Interviewer: How does a small protein cover a helical surface where greasy side chains lie among charged and hydrogen-bonding ones, without stranding those polar groups away from water? That is the problem posed by this site on RNA polymerase subunit sigma-70 from Prevotellaceae.

The target, possibly a single domain, is: MMLNTLHKSEFEKLFDEKYKQLYYFAFDYLKEGDECRDIVSEVFAAIWNRRSKIDRKRIDSYLYSSVRNKCIDHLRQKNRIHRMVKEYPLLFCEIDDEDWQEKEQRIQLMQAEIKKMSSRTRYVLHEKYFNERSYKEIADLLGISVDGVSKILTRAFAQLRKICNAKNSEK

The starting minibinder is: DDFFGDGDDDEEDFEKLYDFLKSKGLTDEQISDIFLQMLLSYLMPNANLSLEEARALFIPVLFGVFYPQ

The two are predicted to dock like this:
Amino acid sequence: MMLNTLHKSEFEKLFDEKYKQLYYFAFDYLKEGDECRDIVSEVFAAIWNRRSKIDRKRIDSYLYSSVRNKCIDHLRQKNRIHRMVKEYPLLFCEIDDEDWQEKEQRIQLMQAEIKKMSSRTRYVLHEKYFNERSYKEIADLLGISVDGVSKILTRAFAQLRKICNAKNSEK
Amino acid sequence: DDFFGDGDDDEEDFEKLYDFLKSKGLTDEQISDIFLQMLLSYLMPNANLSLEEARALFIPVLFGVFYPQ
Repeated sequence: MMLNTLHKSEFEKLFDEKYKQLYYFAFDYLKEGDECRDIVSEVFAAIWNRRSKIDRKRIDSYLYSSVRNKCIDHLRQKNRIHRMVKEYPLLFCEIDDEDWQEKEQRIQLMQAEIKKMSSRTRYVLHEKYFNERSYKEIADLLGISVDGVSKILTRAFAQLRKICNAKNSEK
Repeated sequence: DDFFGDGDDDEEDFEKLYDFLKSKGLTDEQISDIFLQMLLSYLMPNANLSLEEARALFIPVLFGVFYPQ
């Protein structure tokens, strides 16, 4: 494990580069702008407080994990309130608790399917979306053609779509 | 009304769509973004996601696979 102090200028660059993405990530859970800003700000404050102990190669996963966990805790509080409000459904029918649970189930199904994919396919997904590499860069890393990378991704998305369509079939 | 309807032909349907989009001059990366956006409409059926937002939503899906706990 390699630990490097995150200097102020590096922290500011990280904030500028990631804040908007983390905000939209939180917004998908919470649907409330002020709450999203508060949670994302809390996560960046925690990074600053722990800046001498953060593995820079894992900082993106730490950011998203921290935001996700705080959003889930926030929704658990809202879910308690939602259950209290079930006696007055017309006043609170805008609360989207059922959609949140269904989204989580769909995410878990996709994750399970990705875990079944070959190590090569998972590598391509990781490098494309976490490390934001181009098809050419991934092709060079794997020693295959750009067309080969394209086919790997196309097959991966087709597999994920097939699982989504099977779930939509009535049971 | 599913975009590729049948489920059993999804890989072939995606390959046909890929060939079509390539013939219209799109790059492989543009096509990948379109496929991701289509896939994530399953997660958020009523959302109007930009391609940037779709990529951002796919990260938590992958996070749970590569960095469990």

Designer: All structures and outcomes here come from computation, not experiment. The binder has three helices and 69 residues. Higher numbers belong to the target, and lower ones to the binder unless marked otherwise.

Interviewer: The first step is D10->F + D28->N + S32->N. What changes?

Designer: D10, in helix 1, touches R161 and hydrogen-bonds to N165. In helix 2, D28 and S32 bond to Y135, and S32 also to Y129. The modelled interaction gets stronger, and all three replacements are kept. F10 lies against R161, K162 and N165, N28 bonds to D147, and N32 to Y135, S150 and T154. Removing negative charge near D147 and extending the polar network may both help.

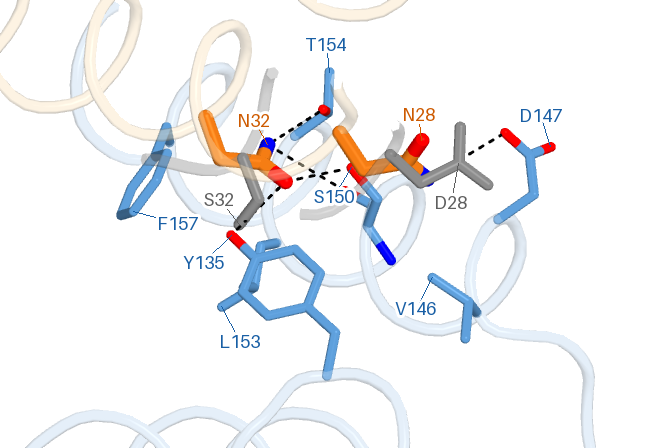
S32->N and D28->N near target Y135, D147 and S150, with old side chains gray, new ones orange and target residues blue. Each close-up shows one of several predicted models, with close polar atoms joined by dashes; a bond that most other predictions lack is treated as absent in the text.

Interviewer: What about Y42->L?

Designer: Y42, in helix 2, touches R161 and C164 and hydrogen-bonds to N165 and N168. Leucine is predicted to be advantageous and carries forward. It rests against R161, C164 and N165, so a compact nonpolar fit seems to matter more here than those bonds.

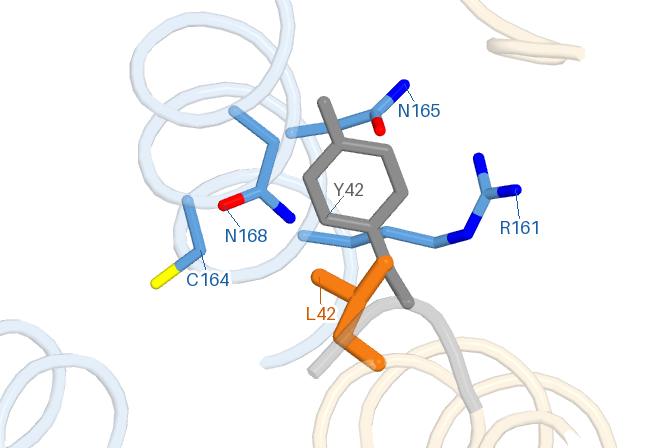
Y42->L beside target R161, C164, N165 and N168.

Interviewer: And F14->A + E15->D, in helix 1?

Designer: F14 contacts T154 and R155, while E15 forms salt bridges with K151 and R155. The pair brings a predicted gain and is retained. A14 still touches R155, D15 keeps that salt bridge, and binder Y18 now bonds to D147. Smaller side chains may let the helix settle differently, though neither can take the credit alone.

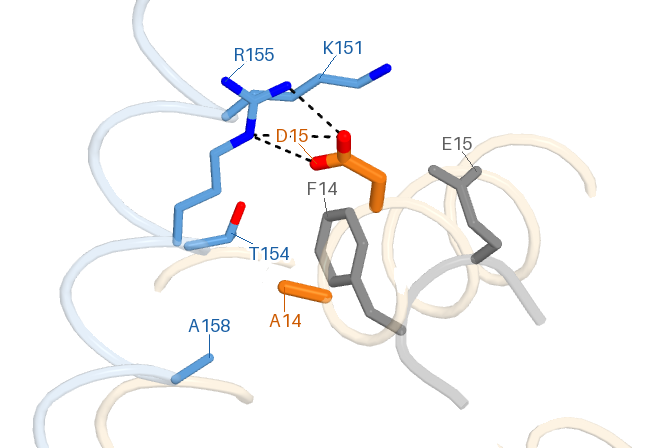
F14->A and E15->D near target K151, T154 and R155.

Interviewer: How does F35->A + A47->V + L51->A fare?

Designer: F35, in helix 2, meets T154 and F157. A47 in a loop and L51 in helix 3 have no lasting target contact. The result scores above the best design so far and takes its place. A35 touches only F157, the other two stay clear, and binder R55 reaches Y129. Less bulk at 35 may relieve crowding, although indirect effects of the others remain possible.

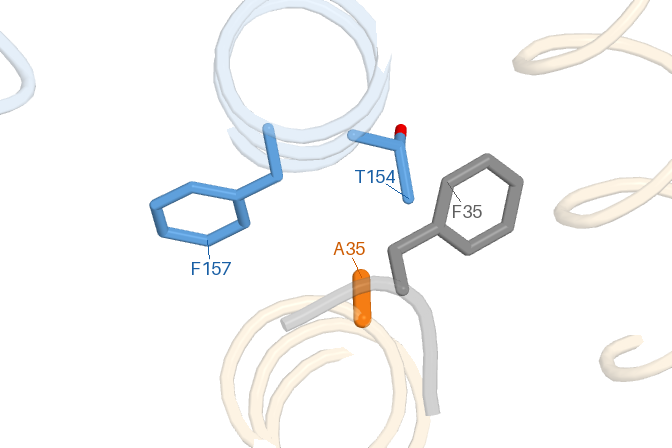
F35->A facing target T154 and F157.

Interviewer: What happens with D6->L + L40->A?

Designer: D6 is off the interface, and L40 only grazes M110. The pair is predicted to be tolerated, without gain, so it is not kept. The binder shifts, but neither new residue holds a contact, suggesting that these positions contribute little.

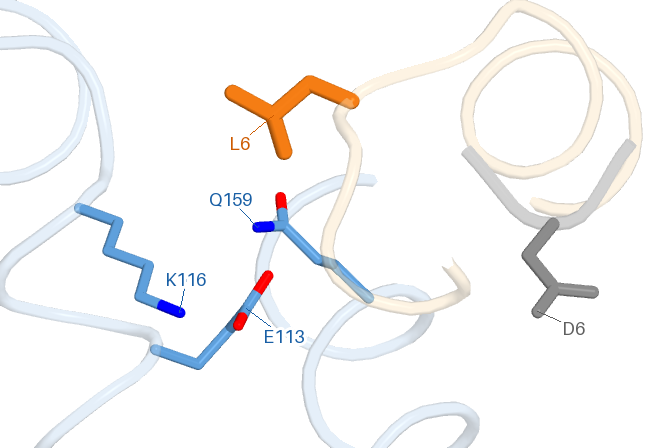
D6->L with target E113, K116 and Q159, the old binder overlaid on the new pose.

Interviewer: And D15->E + M44->I + F58->Y?

Designer: D15 pairs with R155, and loop residue M44 has no regular partner. F58, in helix 3, nestles among I114, L125, Y129, F157 and L160. The predicted loss is large, and the step is discarded. The binder moves, and none of the new residues keeps a steady contact. Since glutamate at 15 is accommodated in earlier designs, the likeliest cause is tyrosine's hydroxyl, which is costly to bury in a greasy pocket.

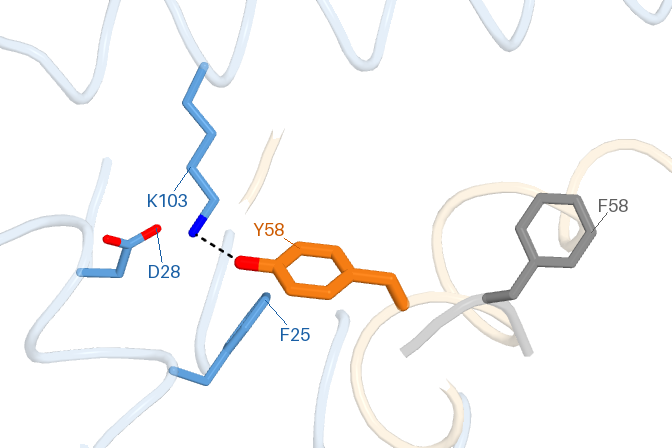
F58->Y with target F25, D28 and K103, the old binder overlaid on the new pose.

Interviewer: What does G7->A + L39->V do?

Designer: G7 brushes K162, while L39, in helix 2, sits against M110, F157, L160 and R161. The variant scores about level with the best design so far, which stands. Despite a shifted pose, V39 keeps the same partners, so a smaller hydrophobic residue apparently suffices. A7 makes no lasting contact.

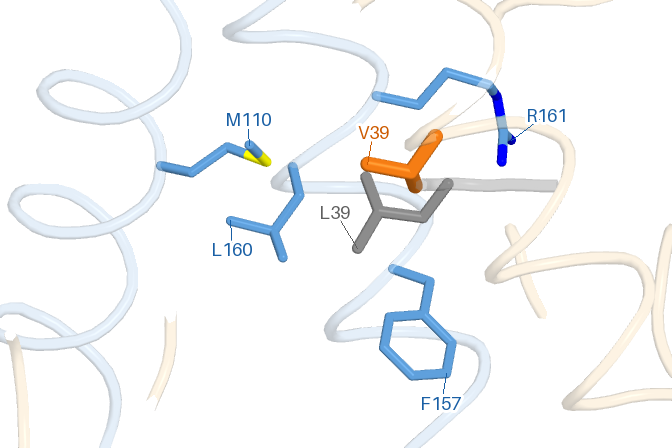
L39->V among target M110, F157, L160 and R161.

Interviewer: What about N28->L + N32->F?

Designer: Between them, these asparagines hydrogen-bond to Y135, D147 and S150. The modelled interaction gets much weaker, so both asparagines stay. L28 keeps its backbone bond to Y135 and touches V146, while F32 meets K128, Y129, L153 and F157. Binder L36 and R55 lose Y129. The added nonpolar contact probably cannot repay the lost bonds and disturbed neighbours.

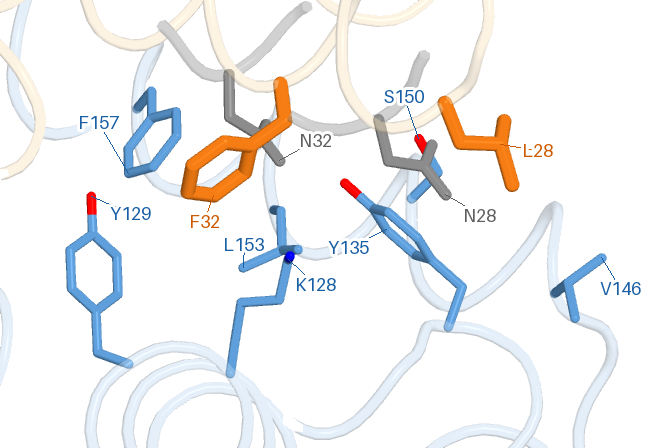
N32->F and N28->L near target Y129, Y135, V146 and S150.

Interviewer: How does D6->A do on its own?

Designer: D6, in helix 1, has no regular target partner. Alanine is predicted to be neutral and is not adopted. It also stays clear of the target, which probably explains the indifference.

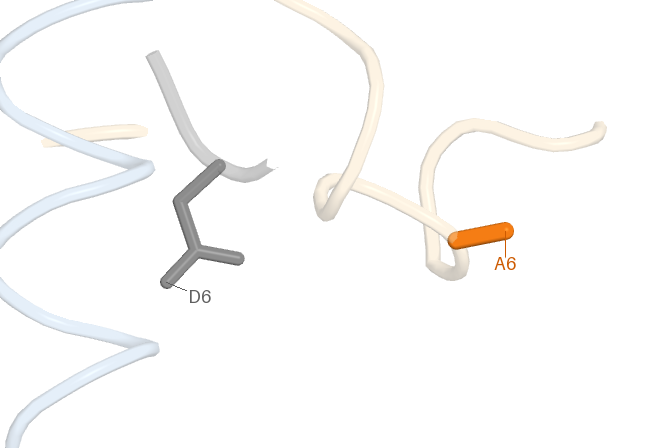
D6->A, the old binder overlaid on the new pose, with no target residue near enough to draw.

Interviewer: And Y18->L + E29->D + N32->D?

Designer: Y18, in helix 1, bonds to D147 and lies along S150 and K151. E29 touches Y135, and N32 links Y135 with S150. This is predicted to be strongly damaging and is dropped. L18 stays in contact but cannot bond to D147, and binder N28 loses its bond there too. D32 keeps only Y135, while D29 pairs with K128. Unravelling the network around D147 and S150 plausibly outweighs that new salt bridge.

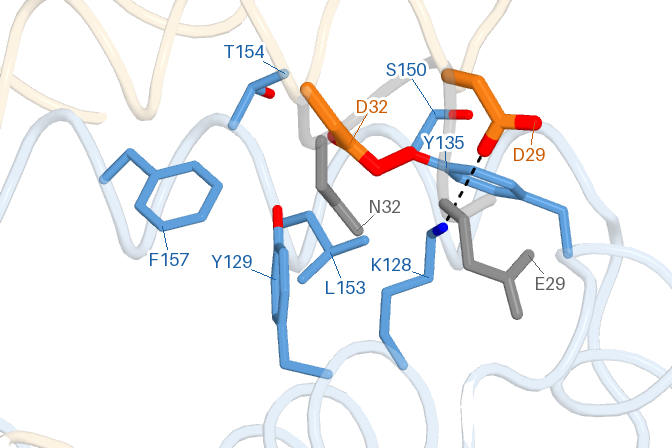
N32->D and E29->D near target K128, Y135 and S150.

Interviewer: What comes of D15->F + E29->F + A35->L?

Designer: D15 pairs with R155, E29 touches Y135, and A35 meets F157. The variant scores below the best design so far and is set aside. In a shifted pose, F15 covers K151, T154 and R155, F29 meets K128 and Y135, and L35 adds T154. Losing D15's salt bridge and restoring bulk at 35 may both hurt.

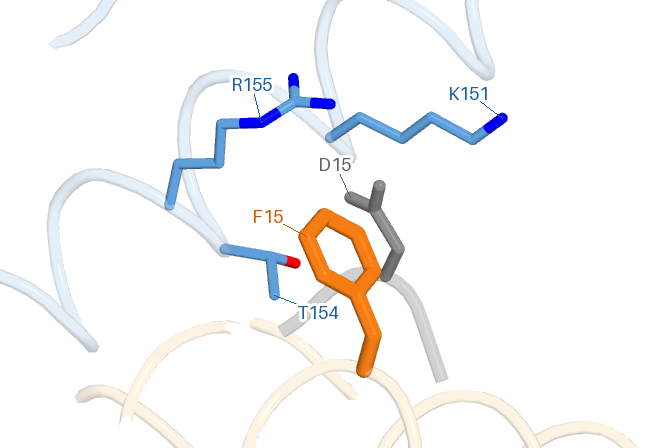
D15->F beside target K151, T154 and R155.

Interviewer: And N32->D + M44->F + F63->K?

Designer: N32 bonds to Y135 and S150, M44 is free, and F63, in helix 3, touches F130. The trio is predicted to be tolerated but is not carried forward. The binder moves, yet D32 bonds to both partners, F44 reaches K103, and K63 still meets F130. Aspartate at 32 therefore seems acceptable when those bonds survive.

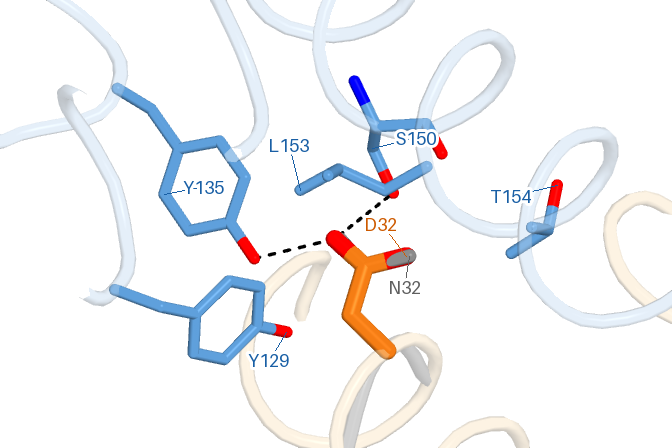
N32->D near target Y135, S150 and L153, the old binder overlaid on the new pose.

Interviewer: What about E52->W + L62->S, in helix 3?

Designer: E52 is off the interface, while L62 rests on L125 and F130. A large predicted loss rules the pair out. The pose changes, W52 only skims E87 and E132, and S62 touches H126 instead. Serine is probably too small and polar to cover leucine's hydrophobic patch.

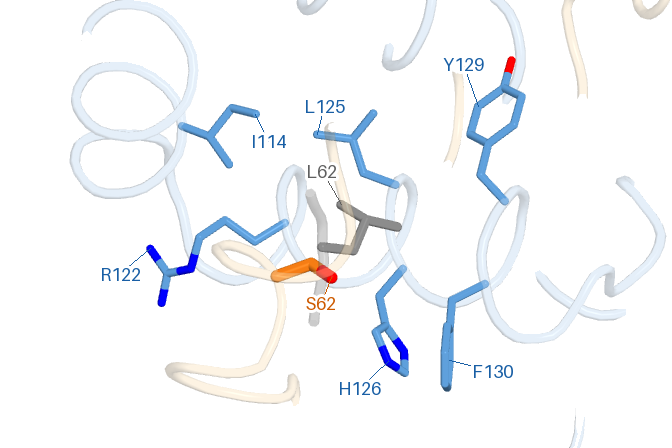
L62->S near target L125, H126 and F130.

Interviewer: How does E11->D + A35->R + F63->Y fare?

Designer: E11, in helix 1, touches R155, A35 meets F157, and F63 meets F130. The modelled interaction gets weaker, and nothing is kept. D11 loses contact, R35 adds T154, and Y63 adds Q77 and I81. As the binder shifts, N32 no longer lies against Y135 and S150. Crowding at 35 is again a plausible cause.

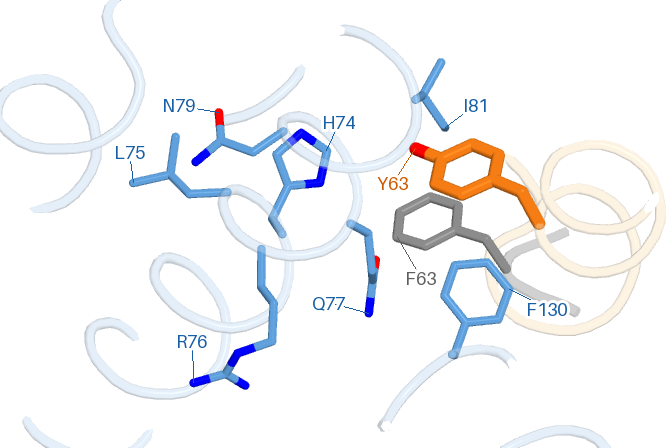
F63->Y near target Q77, I81 and F130.

Interviewer: And M38->H + A56->S?

Designer: M38, in helix 2, grazes R161, and A56, in helix 3, has no lasting partner. The prediction hardly changes, so the best design so far stands. H38 leans on R161 and S56 brushes target D28, contacts that seem too peripheral to matter.

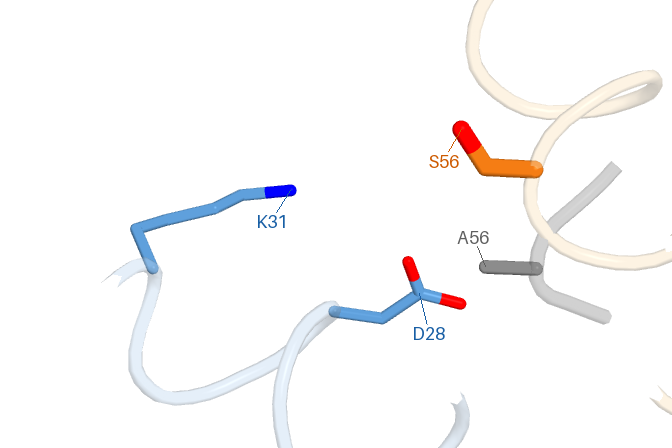
A56->S near target D28 and K31.

Interviewer: What does G7->L + Y18->D do?

Designer: G7 skims K162, while Y18 bonds to D147 and covers S150 and K151. The pair is predicted to be damaging and is rejected. The binder shifts, L7 finds no partner, and D18 touches only K151. Aspartate lacks tyrosine's reach and may be repelled by D147.

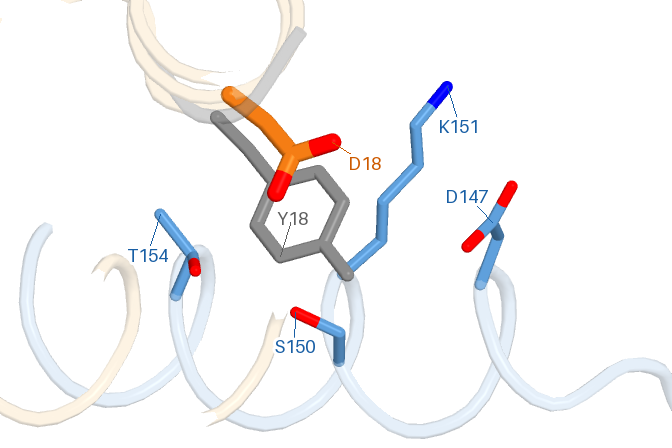
Y18->D near target D147, S150 and K151.

Interviewer: Which design comes out best overall?

Designer: The one combining D10->F + F14->A + E15->D + D28->N + S32->N + F35->A + Y42->L + A47->V + L51->A. It scores far above the start, with a confidently predicted interface.

Its sequence is: DDFFGDGDDFEEDADKLYDFLKSKGLTNEQINDIALQMLLSLLMPNVNLSAEEARALFIPVLFGVFYPQ

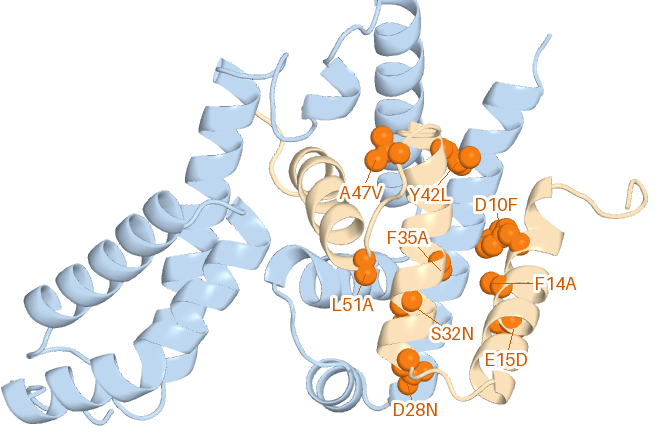
The whole final complex, with the target pale blue, the binder pale orange and side chains that differ from the start as orange spheres.

Interviewer: So what does this target want from a binder?

Designer: The predictions favor a hydrophobic centre, with L36, L39, L43, F58 and L62 covering target M110, L125, Y129, F130, F157 and L160. Beside it, Y18, N28 and N32 supply hydrogen bonds around target Y135, D147 and S150, and an acid at 15 pairs with R155. They also favor leucine over tyrosine at 42 and small residues at 14 and 35. They argue against hydroxyls at 58 or 62, bulk at 35, greasy residues at 28 and 32, and giving up tyrosine at 18. Most replacements come in groups, so apart from position 42 these preferences remain inferences.